Q: The target is a MaoC like domain protein from the Terrabacteria group, with this sequence: MTRVQIARYAGAVGDFNPIHVDEEFARAAGLPSVIAHGPLTLTLVIDALISQLGTGTLRRFDARLRAPVLPGDVLTVVPTGDVVEIRTGAGKVVATANVVVENP

The starting minibinder has 77 residues: NLNRNYSAAIEAELDGEGNERVIIDFDPPARSLEELLEAVRGALEAGKLEPAAERRAQGLLALMRIDVRRQRARRAQ

Structure prediction before any mutation:
Amino acid sequence: MTRVQIARYAGAVGDFNPIHVDEEFARAAGLPSVIAHGPLTLTLVIDALISQLGTGTLRRFDARLRAPVLPGDVLTVVPTGDVVEIRTGAGKVVATANVVVENP
Amino acid sequence: NLNRNYSAAIEAELDGEGNERVIIDFDPPARSLEELLEAVRGALEAGKLEPAAERRAQGLLALMRIDVRRQRARRAQ
Repeated sequence: MTRVQIARYAGAVGDFNPIHVDEEFARAAGLPSVIAHGPLTLTLVIDALISQLGTGTLRRFDARLRAPVLPGDVLTVVPTGDVVEIRTGAGKVVATANVVVENP
Repeated sequence: NLNRNYSAAIEAELDGEGNERVIIDFDPPARSLEELLEAVRGALEAGKLEPAAERRAQGLLALMRIDVRRQRARRAQ
């Protein structure tokens, strides 16, 4: 995740809430930096999941955001039992998902 | 560009702890990011999504715009 991705997303959807675009505002609100939009995070999670499907197809995606995603975070998809965890390089769980994949 | 019928049912809500939750069902199932984005675009064009689901659908489409910009920049090198 990068600040450029966040800025491009903000422009693409017209969501300029200052927690996403204004570092001074975000820090005054108690955040460590600007944060990614929830939908941008979910989009990147879905992209990562599709990349791992091989010949399978994605029928259902049921995800919950658990923590903000910051610039510099690298998201890793970790299958954990019946759920998929999305973790940062520091090991923070930022999202969890239940997915239904159909084989060809 | 193909005349294919993609659809997606999209729900967005807060769970009991206030965490954002998104549920998407694809019909037909998505095989690629492009097919996923076509299904989401179809749901947006239908114009019946709740506001939270609409924002999530717009976010999915923004990924396609980001990837196109990246590909053009790489080709310019």

Where do they meet?

A: The binder's second strand pairs with a target strand running from R59 to L65, while its two helices lie against target helix residues, including P39, T43 and I46. Every structure and binding outcome here comes from computation, not measurement.

Q: With the start as our reference, does R70E make the association less stable?

A: No, predicted stability is about the same. This second-helix mutation replaces a like-charge encounter with target R8 by a salt bridge, yet brings no clear benefit and is not kept.

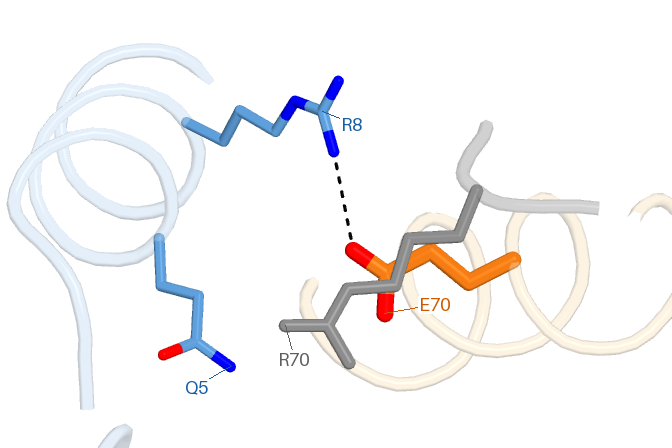
R70E is shown near target Q5 and R8, with the old side chain gray, the new one orange and target residues blue. Only one of the repeated predictions is pictured each time, with dashes for its possible hydrogen bonds; the discussion ignores those that don't recur across predictions.

Q: Is it fair to say that R21L outperforms the reference?

A: No, it is predicted to underperform. On the pairing strand, binder R21 forms a salt bridge with target D62 and rests against target R64, despite their like charges. With leucine, the binder cannot be placed reliably, which suggests that the bridge helps align the strand. The arginine stays.

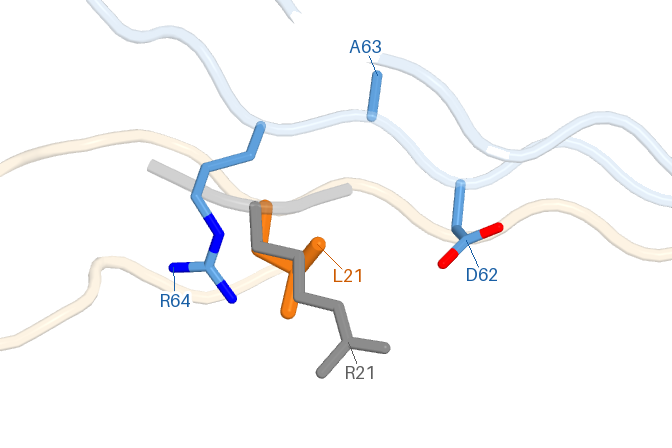
R21L is shown with target D62, A63 and R64.

Q: Which way does binding move with R21Y and S32W together?

A: Downward, in the prediction, so both are dropped. Tyrosine cannot form the salt bridge to target D62, and tryptophan replaces a loop serine that only grazes target I50. Again no dependable binding arrangement emerges, though either mutation could be responsible.

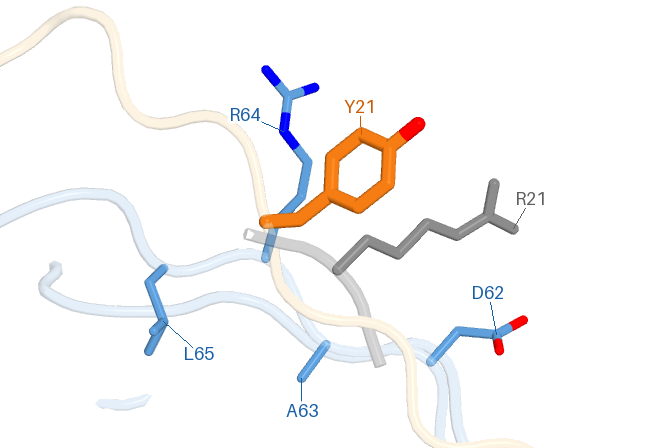
R21Y is shown with target D62, A63, R64 and L65.

Q: Can the D67I mutant out-bind the reference?

A: No, it is expected to tie. This second-helix aspartate has no lasting target contact, and isoleucine only brushes target T43, L44 and D47, perhaps burying too little surface to matter. The reference stands.

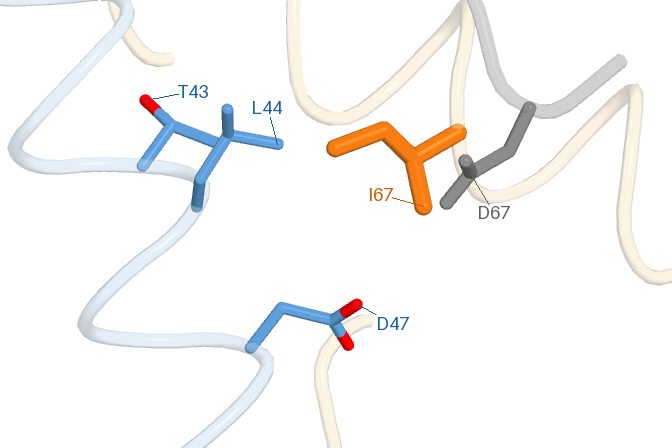
D67I is shown with target T43, L44 and D47.

Q: Does R65L destabilize the association?

A: No, computed stability hardly changes. Neither side chain at this second-helix position holds a contact with the target, so there seems little to gain or lose. The arginine remains.

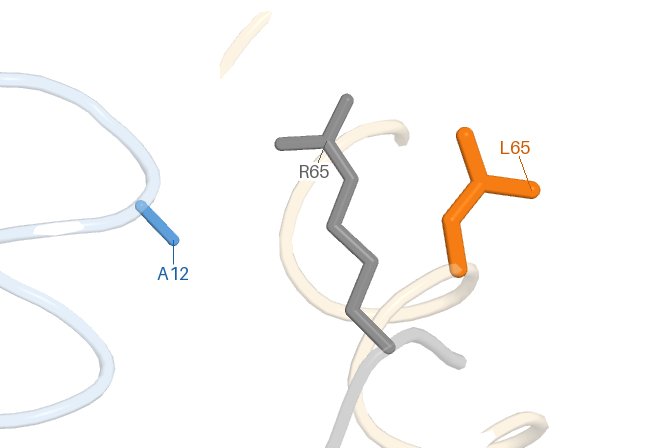
R65L is shown with target A12.

Q: Does L36A outperform the reference?

A: Yes, it is predicted to bind better and becomes the reference. Leucine in the first helix sits against target I46 and I50, whereas alanine just reaches target I46. The smaller residue might let the helix settle more comfortably, but the contacts alone do not explain the gain.

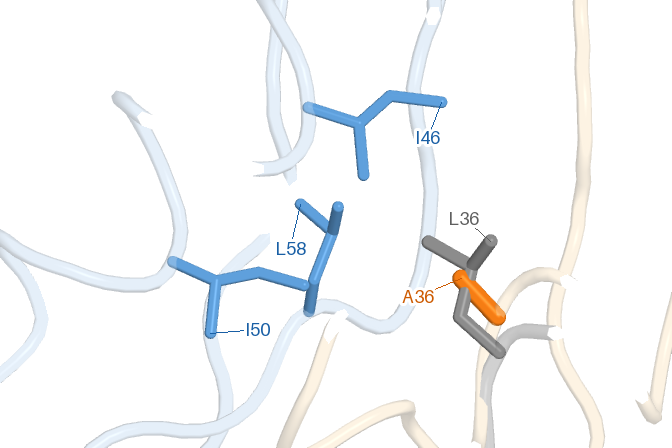
L36A is shown with target I46, I50 and L58.

Q: In which direction does R56M take binding?

A: Upward: predicted binding improves, and the mutation is carried forward. Binder R56, in the second helix, touches target P39 in the starting design but has no steady partner in the current reference. Methionine lies against target P39 and L42, and binder V22 gains contact with target F61. A flexible, uncharged side chain probably suits this nonpolar patch.

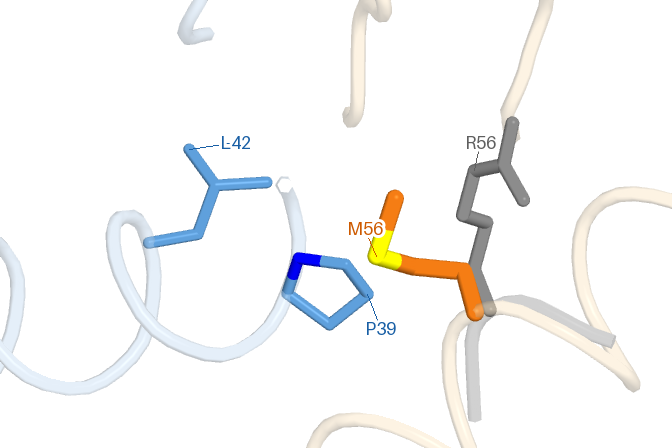
R56M is shown with target P39 and L42.

Q: Can L63A out-bind that reference?

A: Yes, in the model it can, and it is kept. Both side chains nestle against target Y9, L40 and T43 from the second helix, so the differences lie elsewhere. Binder D15 and E17 gain salt bridges to target R64 and R66, respectively, and binder M64 replaces binder L60 against target T43. Less bulk may let the whole binder reseat.

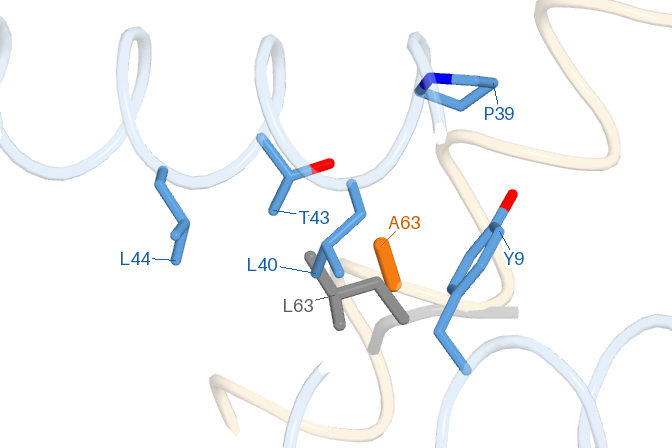
L63A is shown with target Y9, P39, L40, T43 and L44.

Q: On this background, does R70E make the association less stable?

A: Yes, it is predicted to be less stable, so the arginine stays. Either residue only skims target Q5, and glutamate makes no bridge to target R8 this time. Binder L60 gains packing, but the salt bridges from binder D15 and E17 disappear, as does the hydrogen bond from binder Q71 to target D47. Those distant losses may account for the decline.

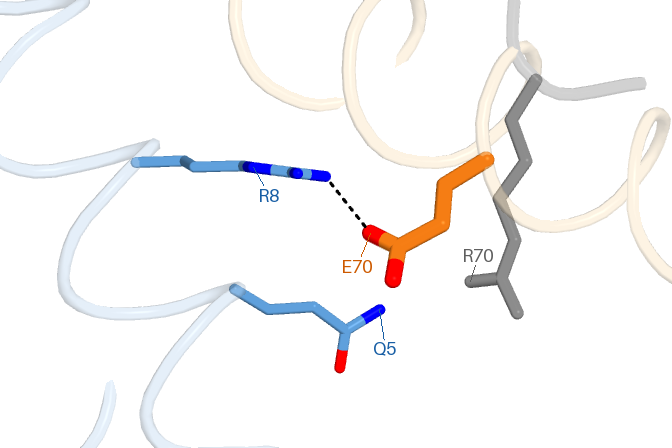
R70E is shown with target Q5 and R8.

Q: Would you say that E20R combined with D67I outperforms the reference?

A: Yes, the double mutant has better predicted binding and becomes the reference. On the strand, binder position 20 keeps its backbone hydrogen bond and packing with target L65. Binder D67 by now sits near the like-charged target D47; isoleucine removes that pairing and rests on target L44, while binder L33 gains contact with target T43. Trading repulsion for packing is a plausible reason, but neither mutation is isolated on this background.

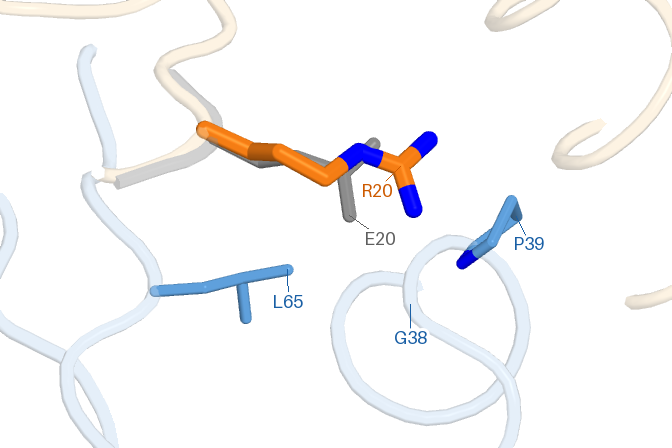
E20R is shown with target G38, P39 and L65.

Q: Does R20K shift binding in either direction?

A: No, computed binding stays level, and arginine is retained. Lysine preserves the positive charge, the packing against target L65 and the hydrogen bond to it, which involves only backbone atoms.

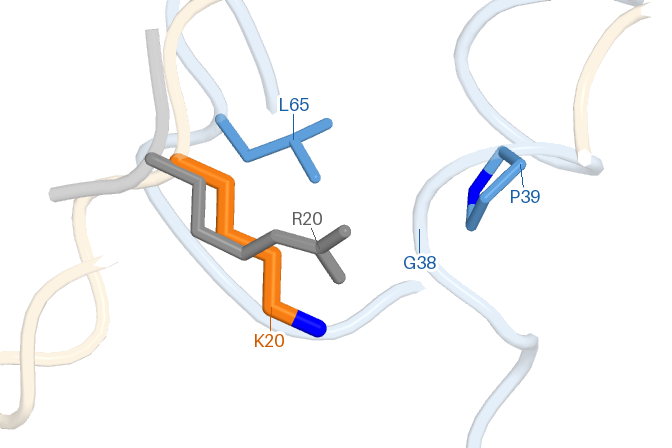
R20K is shown with target G38, P39 and L65.

Q: Can V22A beat the reference?

A: No, the prediction is a tie, so valine stays. Alanine keeps the strand's backbone hydrogen bond to target A63 but gives up packing on target L42, and binder G59 loses its hydrogen bond to target Y9. Strand pairing may matter more here than side-chain size.

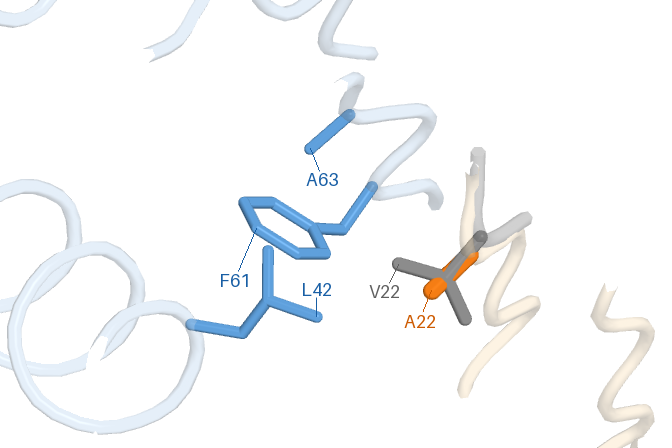
V22A is shown with target L42, F61 and A63.

Q: Does I66E loosen the association?

A: No, modelled stability is much the same, and the reference is unchanged. Isoleucine in the second helix leans on target R8 and Y9, while glutamate finds no steady partner. Binder I67 takes over from binder L33 against target T43. The packing at binder position 66 appears dispensable.

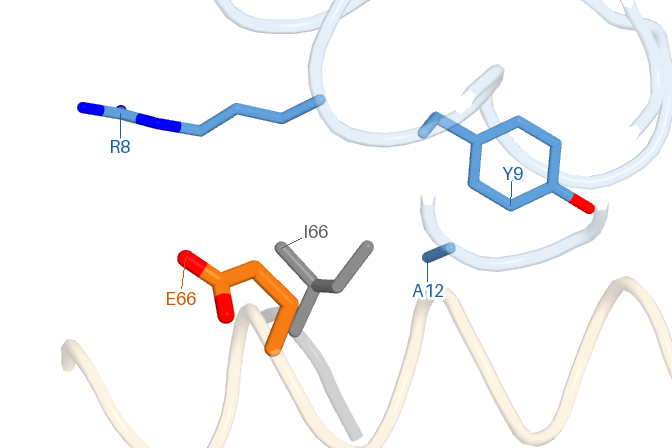
I66E is shown with target R8, Y9 and A12.

Q: Is it accurate to say that A63L outperforms the reference?

A: No, it is expected to underperform, so alanine stays. Leucine meets the same target residues, Y9, L40 and T43, but binder L33 and M64 lose target T43, the methionine shifting to target I46. Binder R21 and R70 also approach like charges at target R60 and R8. This agrees with the earlier reverse mutation: bulk here seems to alter how the binder sits.

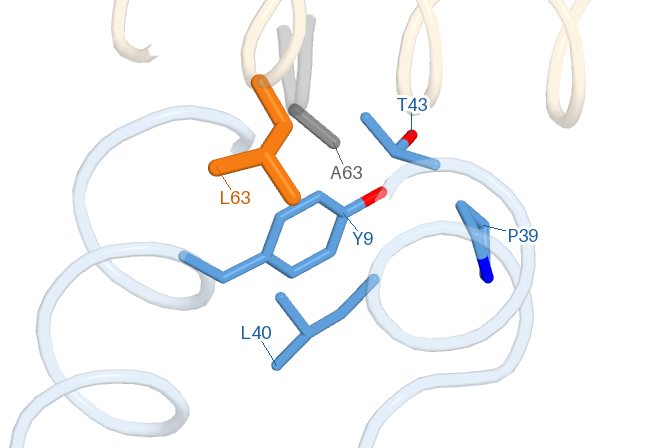
A63L is shown with target Y9, P39, L40 and T43.

Q: Which way does binding go with D25V?

A: Neither way, by the prediction, and it is not adopted. This strand aspartate packs against target R60 and forms a salt bridge with it, whereas valine only grazes target R59 and R60. Salt bridges can contribute little when water competes for the charges, which may apply here.

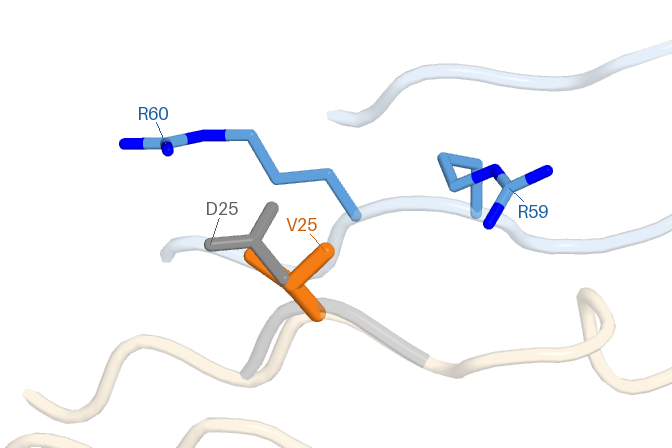
D25V is shown with target R59 and R60.

Q: Can I23L with A62V out-bind the reference?

A: No, it ties in the model, and neither mutation is kept. On the strand, leucine retains contact with target D62 and adds target R60. In the second helix, valine presses on target Y9, A12 and V13, a patch that alanine scarcely reaches. The contacts do not explain why the extra packing brings no gain.

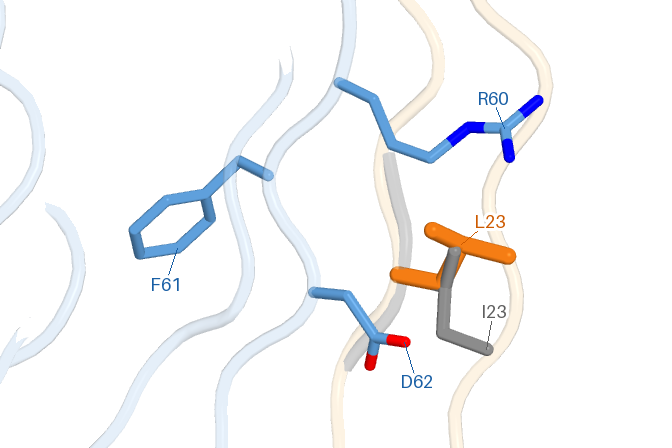
I23L is shown with target R60, F61 and D62.

Q: Which design ranks highest overall?

A: The mutant carrying E20R, L36A, R56M, L63A and D67I, which is predicted to bind far better than the start, with a confidently modelled interface. Its sequence is: NLNRNYSAAIEAELDGEGNRRVIIDFDPPARSLEEALEAVRGALEAGKLEPAAERMAQGLLAAMRIIVRRQRARRAQ

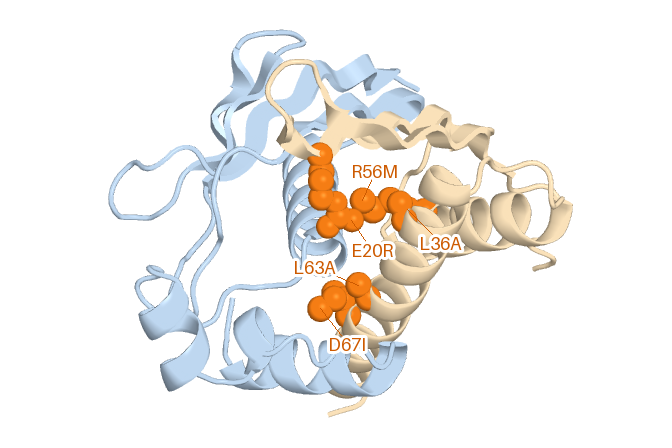
The whole final complex is shown with the target pale blue, the binder pale orange and side chains that differ from the start as orange spheres.

Q: What does this target want from a binder?

A: The predictions favor a strand whose backbone at binder positions 20, 22, 24 and 26 pairs with target L65, A63, F61 and R59, with arginine at binder position 21 to bridge target D62. The side chains at binder positions 20, 22, 23 and 25 appear more forgiving.

In the binder's helices, they favor alanine over leucine at 36 and 63, and methionine at 56 against target P39 and L42. Isoleucine at binder position 67, against target L44, is favored in combination with binder R20. They argue against leucine at binder position 21, extra bulk at 36 or 63, and glutamate at 70 once the mutations at 36, 56 and 63 are present. An added contact or salt bridge does not guarantee better predicted binding, so judge each mutation by its effect on the whole interface.